The target is a protein of the glyoxalase/bleomycin resistance protein/dioxygenase family, from Leptospiraceae.

Target sequence: MVIIETLSHINIPAKNLQKAVEFYTQFLDFEVVEESANFAVVSFDNLQLRLDTTLEPYAKVPVLSFLLDVDDFTEALQEVEQNEVAIAKGPFEVEGGESVHVVDPNGNLVELYYRED

The starting design is a helical minibinder of 85 residues: PTNEERVRLFNSFLRDVQAGSDAVDAVYFQATRDAVADVADSDPALGRELLAKAQAVFAELEQSDEFYYYVQNIVKIIEKRLAAQ

Predicted structure:
């Protein structure tokens, strides 16, 4: 049995590192905690994403789903449009809310999830 | 890339969408979206030709089709960039 202490980070493919940092810190609510030539680490609420220039994108299914802190899902959709973020699927209904899949600058799929409560 | 190369990418993407090809993914979509946006910015007449082609393909898709939103977004970005001219 291997004993896990905690989740360290999630590796996110980011061939274009600058655009990836901009997406996660300007469109989403992450902050930069480390930068280097070949990777950057961005953080939100103890979740760390390691944006790495050497990995292949998650281009078929979203690995990450972010629960949105909005009063109305229409607000999130307005932000998606204003930032010219592409929708890959949705919006669509899920139990208790709505979801949309967006594309980050490097072709990774990301789910934005709204729960009515 | 030249606009000729951008148009070739766009035509390949639409062909692959219509064929239901496994090659279609978010990376391919994003590259195509960027290419058509650049065409619309630099050569609006050519951008209008791409718009007409994308609209024709989109008219044959239903919301349940796997690539519906990809083609919808291609149409929308071309329209947005042409309107900004």

The site on the target combines strand residues, including the nonpolar V103 and L109, with loops spanning P57 to K60 and E84 to P91 and the end of a helix at E81 and Q82. Every structure and effect on binding described here is computed, not measured. Each step edits the current lead, meaning the best design so far, which at first is the starting design.

## Step 1: A26->K and I77->L

Binder A26, in helix 2, rests against target A59, V103, G107 and L109 and shares a backbone hydrogen bond with A59. Binder I77, in helix 4, has no steady contact. True or false: with A26->K and I77->L, predicted binding weakens?

True, and by a lot. No reliable bound arrangement emerges, so both edits are dropped. A long, charged lysine probably suits this nonpolar patch poorly, though the leucine may share the blame.

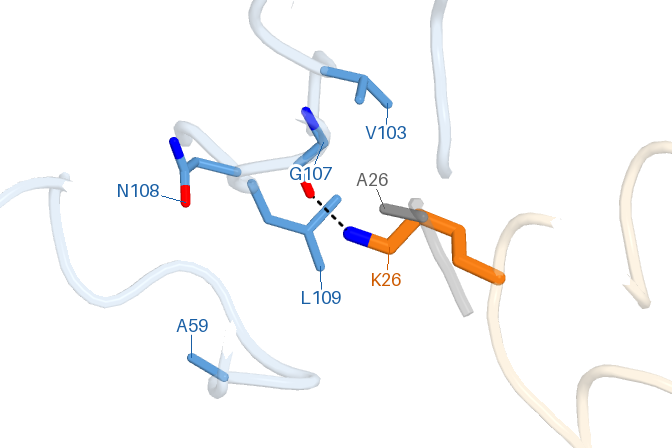
A26->K beside target A59, V103, G107 and L109, with the old side chain gray, the new one orange and target residues blue. Throughout, dashed lines are the polar contacts of just the one model drawn; only those that persist from model to model count as bonds in the text.

## Step 2: Q30->P and Y69->D

Binder Q30 hydrogen-bonds to the backbone of target D104, while binder Y69 lies against target A88, K89 and G90. What should we expect from Q30->P with Y69->D?

Much weaker predicted binding, and the current lead stays. The binder can no longer be placed with confidence. Proline may distort helix 2, and aspartate cannot replace an aromatic ring's broad surface; either could be responsible.

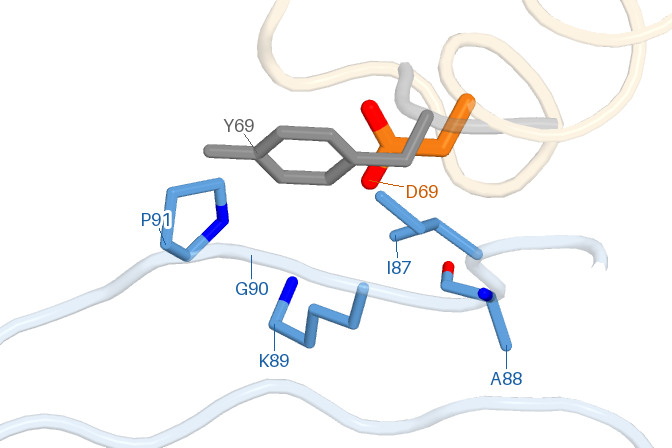
Y69->D beside the target loop from I87 to P91.

## Step 3: N73->S and K76->R

On binder helix 4, N73 hydrogen-bonds to the backbone of target I87, and K76 has no lasting contact. Is the variant with N73->S and K76->R going to bind worse?

No, it is predicted to bind far better and becomes the current lead. S73 keeps the hydrogen bond, and R76 finds no steady partner. Binder F29 now reaches target I87, and binder K80 gains a salt bridge and a backbone hydrogen bond to target E81, though binder A26 leaves target G107. The smaller serine may let the helix settle closer, but the two edits are not tested separately.

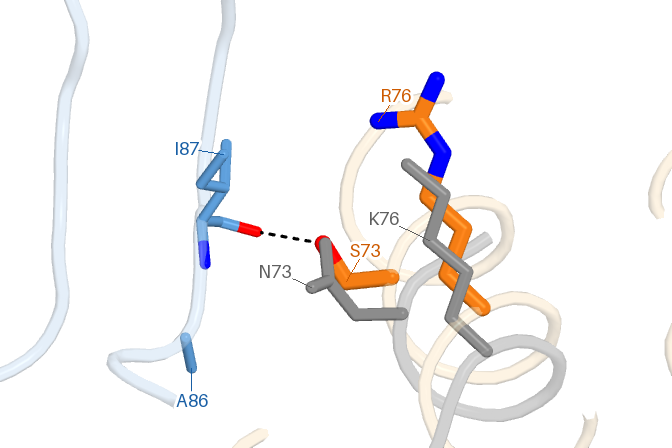
N73->S and K76->R, with target A86 and I87.

## Step 4: Q30->N and V75->T

In the current lead, Q30 leans on target V103, and V75 makes no regular contact. True or false: with Q30->N and V75->T, the binder no longer binds as well?

False; predicted binding is about the same, and neither edit is kept. N30 still meets target V103 and T75 stays out of contact, which probably explains why so little changes.

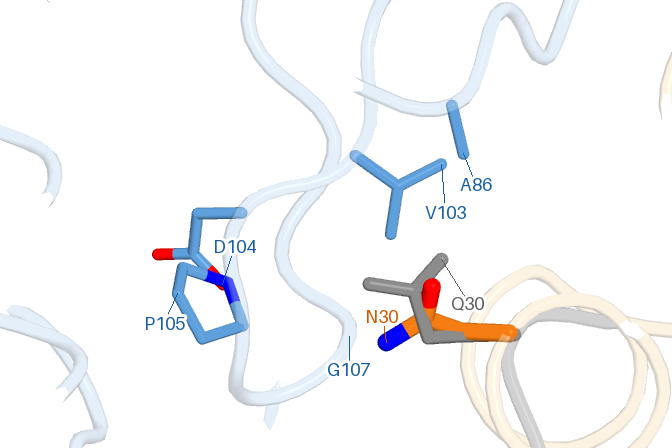
Q30->N near target A86, V103, D104 and P105.

## Step 5: Q30->N

Here the only edit shortens binder Q30, which touches target V103, by one carbon. What is the expected outcome of Q30->N alone?

Probably unchanged binding, so Q30 stays. Asparagine preserves the contact, suggesting that either amide is long enough for this spot.

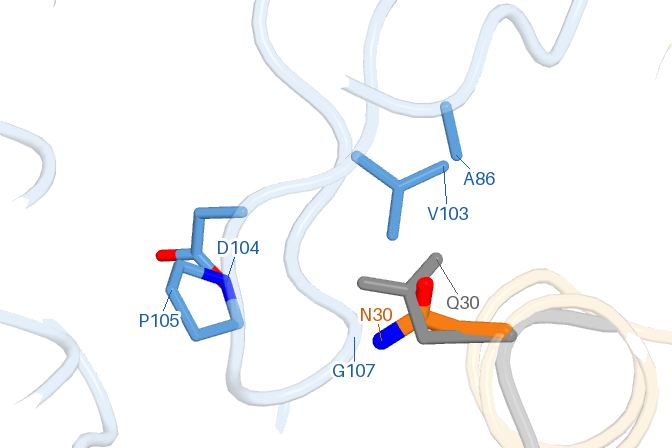
Q30->N alone, with target V103, D104, P105 and G107.

## Step 6: K80->R

Binder K80 forms salt bridges with target E81 and E84, hydrogen-bonds to the E81 backbone and lies along E84. Will the K80->R variant bind worse?

No, about equally in the prediction, and the edit is not kept. R80 retains the packing and salt bridge with target E84 but loses the links to E81. A positive charge near these acids may matter more than the exact pairing.

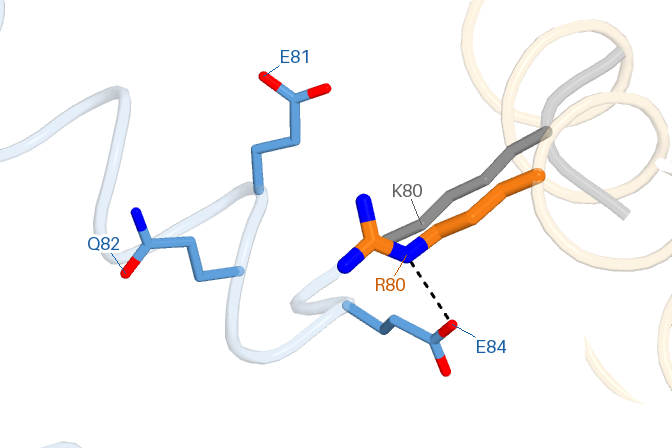
K80->R near target E81, Q82 and E84.

## Step 7: R33->Y

Binder R33, in helix 2, hydrogen-bonds to the backbone of target E84 and touches target A86. True or false: R33->Y makes the binder hold on less well?

False; it is predicted to bind better, and Y33 joins the current lead. Tyrosine keeps those contacts and adds packing against target E84, while binder V27 picks up target A59. The likely advantage is a rigid ring that covers the loop while its hydroxyl can still donate a hydrogen bond.

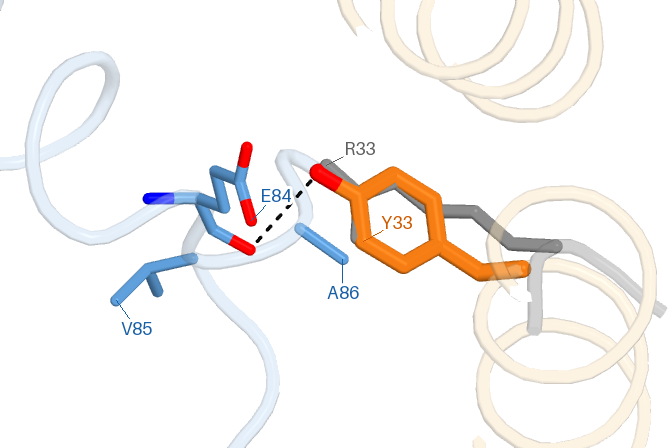
R33->Y beside target E84, V85 and A86.

## Step 8: F29->H

Binder F29, also in helix 2, sits against the nonpolar target residues A86, I87, A88 and V103. What is F29->H expected to do?

It weakens predicted binding, so F29 remains. Histidine only grazes target A86, I87 and V103. New contacts from binder Q30 to target P105 and binder Y69 to target I87 do not compensate. The smaller, more polar ring probably fills this greasy patch less well.

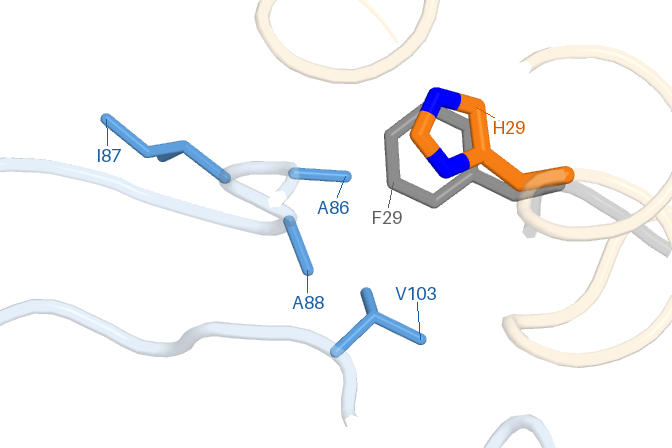
F29->H facing target A86, I87, A88 and V103.

## Step 9: A26->L and Y33->W

Binder A26 nestles among target A59, V103 and L109, bonded backbone to backbone with A59. Binder Y33 covers target E84 and A86 and bonds to the E84 backbone. Is a variant with A26->L and Y33->W going to bind worse?

Yes, far worse by prediction, and it is discarded. L26 touches only target G107 and L109, and the binder loop loses the D22 and D25 contacts with the target. W33 keeps its packing but not the hydrogen bond. Leucine may push the loop away, and tryptophan lacks tyrosine's hydroxyl, so both could contribute.

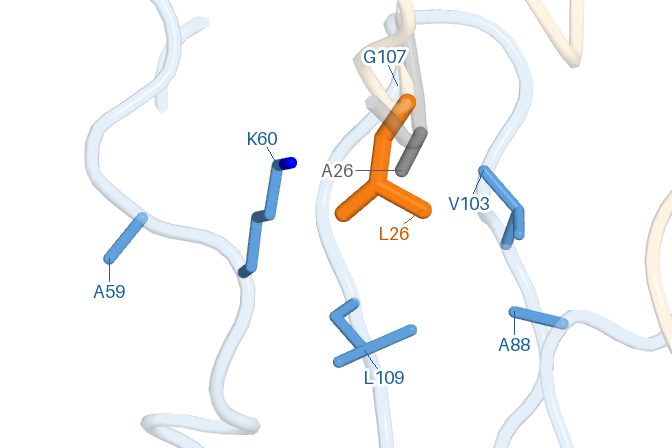
A26->L among target A59, K60, V103, G107 and L109.

## Step 10: D22->W and V24->Y

D22 and V24 lie in the binder loop before helix 2, each making a backbone hydrogen bond with target K60. True or false: D22->W with V24->Y reduces binding?

True, modelled binding is weaker, and the current lead stands. Neither ring finds a steady contact. Binder D25 leaves target A59 and K60, and binder A26 loses its hydrogen bond, although new packing appears at target A88, P105 and G107. The bulky pair may reshape the loop, but the lost contacts need not be the whole explanation.

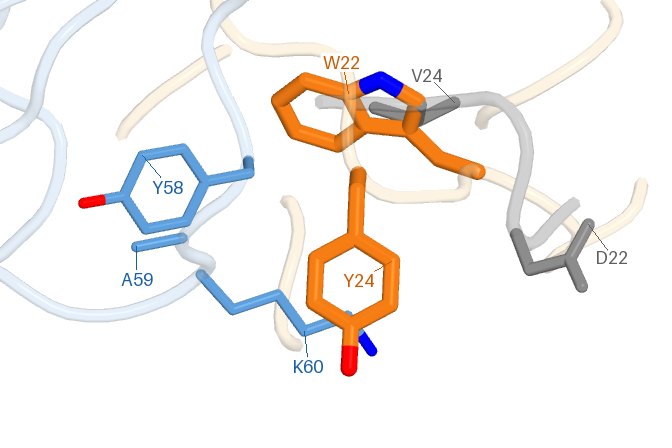
D22->W and V24->Y near target Y58, A59 and K60, with the old binder laid onto the new pose.

## Step 11: A26->I

Binder A26 offers just a methyl group to target A59, V103 and L109, alongside its backbone bond to A59. What outcome should we expect from A26->I?

A large drop in predicted binding, so alanine stays. I26 touches target V103, G107 and L109 but loses A59, and binder D22 and V24 lose their bonds to target K60. This lone edit suggests that space is the limit: even a nonpolar side chain can wedge the backbones apart.

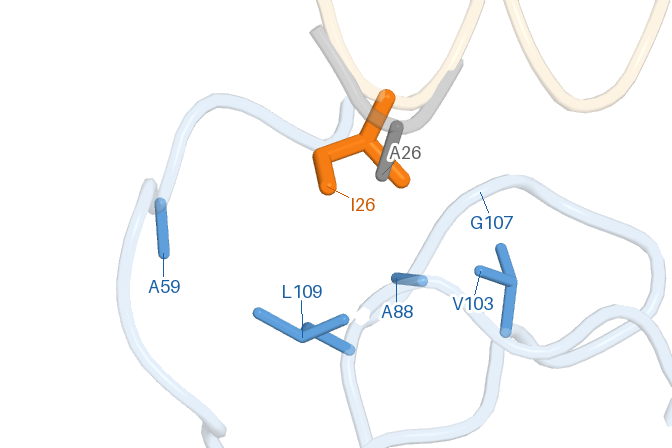
A26->I among target A59, V103, G107 and L109.

## Step 12: S73->L and R81->Y

On binder helix 4, S73 bonds to the backbone of target I87, and R81 forms a salt bridge with target E84. Will S73->L with R81->Y make binding worse?

Yes, the prediction is far worse, with no dependable placement of the binder, and neither edit survives. Leucine adds bulk and has no hydrogen-bonding side chain, while tyrosine removes a positive charge. Either could undo the fit.

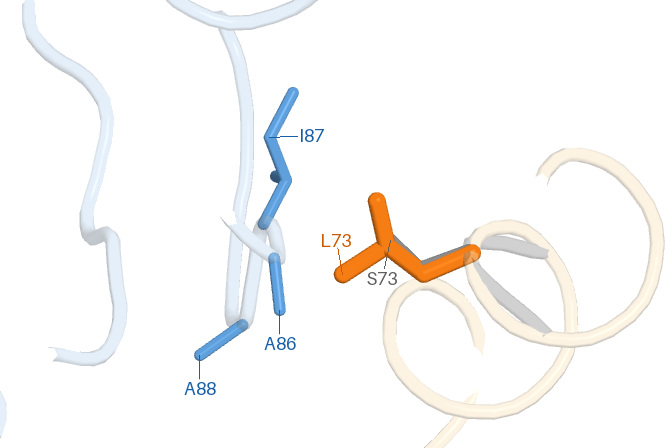
S73->L beside target A86, I87 and A88, with the variant laid onto the earlier design's pose.

## Step 13: D22->Q and Y33->E

Binder D22 has a backbone hydrogen bond with target K60, and binder Y33 lies over target E84 and A86, bonding to the E84 backbone. True or false: with D22->Q and Y33->E, binding falls below that of the current lead?

True, it is computed to fall sharply, and the pair is set aside. Q22 keeps its bond, but E33 merely brushes target A86. Binder F29 also loses target A88, and binder I77 loses target E84. Glutamate is the likelier cause, since it replaces the ring with a negative charge beside an acidic residue.

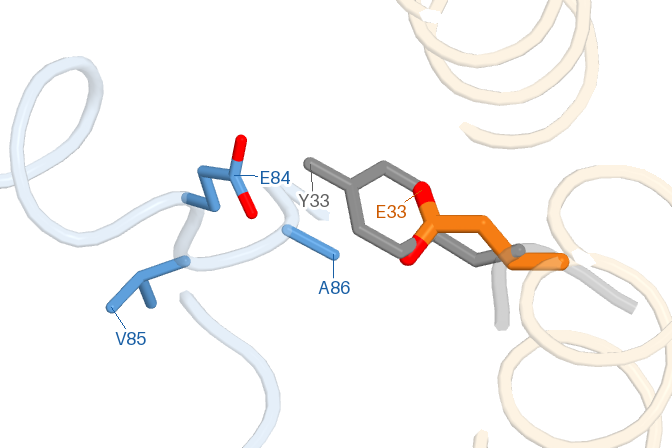
Y33->E beside target E84, V85 and A86.

## Step 14: I77->M

In the current lead, I77 on helix 4 presses against target E84. What is the expected effect of I77->M?

Greatly diminished binding in the prediction, so isoleucine is retained. M77 makes no steady contact, binder Y33 loses its bond and packing with target E84, and binder K80 stops packing there too. The branched, less flexible isoleucine may support this whole cluster.

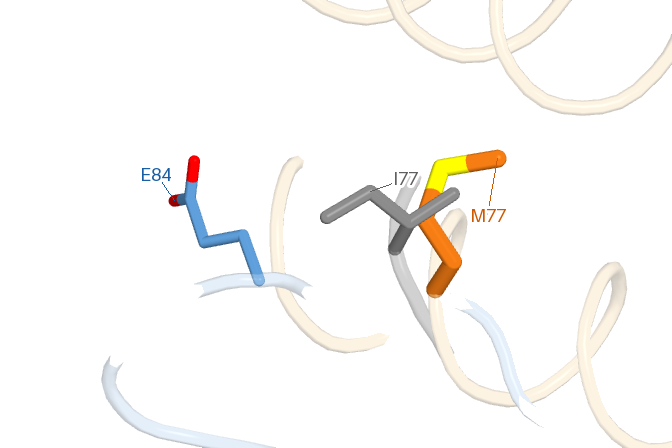
I77->M near target E84.

## Step 15: V24->Q and Y69->W

Binder V24 has a backbone hydrogen bond with target K60, and binder Y69 rests on target K89 and G90. Is the variant with V24->Q and Y69->W going to bind worse?

No, it is predicted to bind about equally, and the current lead is unchanged. W69 adds target A88 to the existing contacts, while binder D22, Q24 and D25 let go of target K60. Gain and loss may cancel, or these loop contacts may count for little.

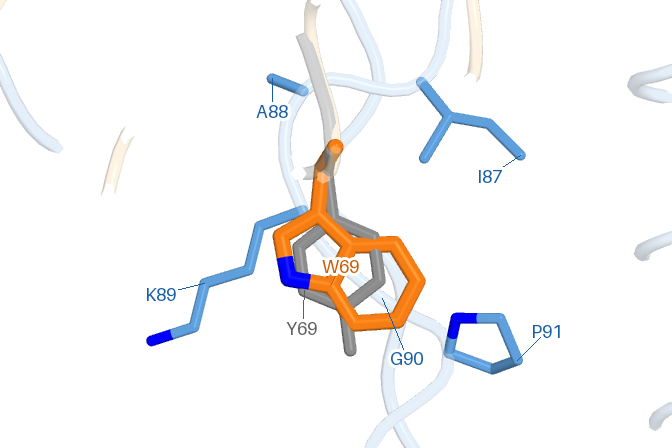
Y69->W along the target loop from I87 to P91.

## Step 16: D34->V and K53->R

Neither binder D34, in helix 2, nor K53, in helix 3, touches the target consistently. True or false: D34->V with K53->R weakens binding?

False; predicted binding improves, and both edits enter the current lead. Neither new residue makes a steady contact with the target, so the contacts do not explain the gain.

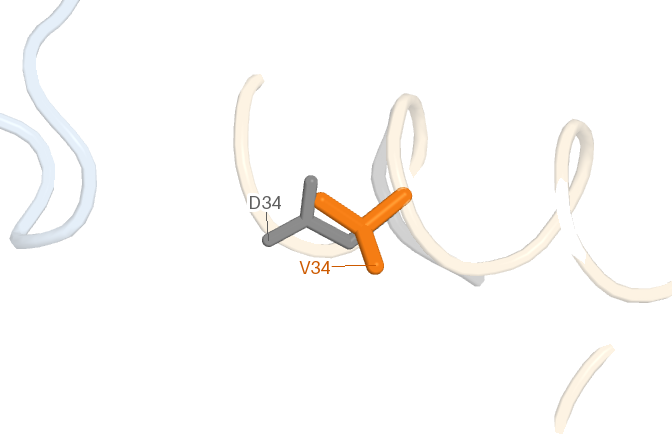
D34->V, with no target residue close enough to be drawn.

## Step 17: F29->Y and K80->N

Binder F29 covers target A86, I87, A88 and V103, while binder K80 pairs with target E81 and E84. What should we expect from F29->Y with K80->N?

Weaker predicted binding, so neither is adopted. Y29 keeps the packing and adds a hydrogen bond to the backbone of target I87, but N80 hardly reaches target E81. Losing lysine's charge and length is the likelier cause, although a cost from tyrosine cannot be excluded.

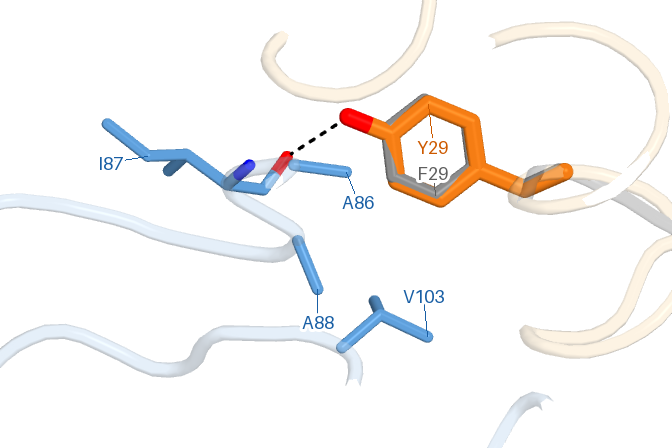
F29->Y facing target A86, I87, A88 and V103.

## What this target wants

The best design comes from step 16 and carries R33->Y, D34->V, K53->R, N73->S and K76->R. It is predicted to bind far better than the starting design, with a confidently modelled interface.

Final sequence: PTNEERVRLFNSFLRDVQAGSDAVDAVYFQATYVAVADVADSDPALGRELLARAQAVFAELEQSDEFYYYVQSIVRIIEKRLAAQ

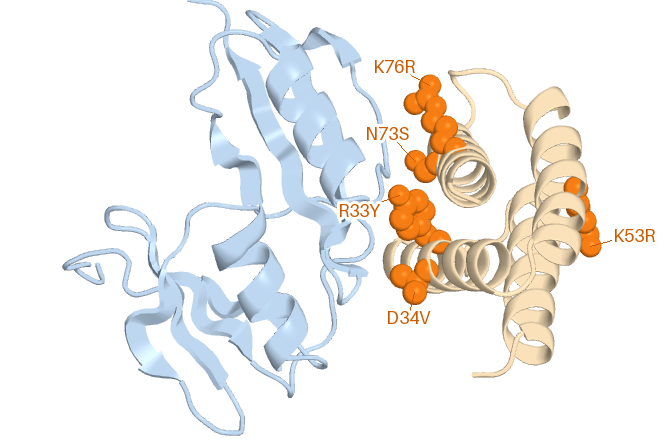
The final complex, with the target pale blue, the binder pale orange and side chains that differ from the start as orange spheres.

On binder helix 2, the predictions favor a tiny alanine at 26, close to target A59, V103 and L109, and a nonpolar aromatic ring at 29, over target A86 to A88. At binder position 33 they favor tyrosine, which both packs against target E84 and bonds to its backbone. Binder position 30 accepts either glutamine or asparagine.

On binder helix 4, they favor a small hydrogen-bonding residue at 73, facing target I87, though serine's gain is seen only together with R76. Isoleucine at 77 and a long, positive side chain at 80 suit the target's acidic E81 and E84 region, where binder R81 also makes a salt bridge. An aromatic residue at binder position 69 covers target K89 and G90. Binder V34 and R53 help as a pair, for reasons the interface does not reveal.

The predictions argue most directly against extra bulk at binder position 26, histidine at 29 and methionine at 77. With less certainty, because the edits come in pairs, they also discourage large rings at 22 and 24, proline at 30, tryptophan at 33, acids at 33 or 69, leucine at 73, and removing the positive charge at 80 or 81.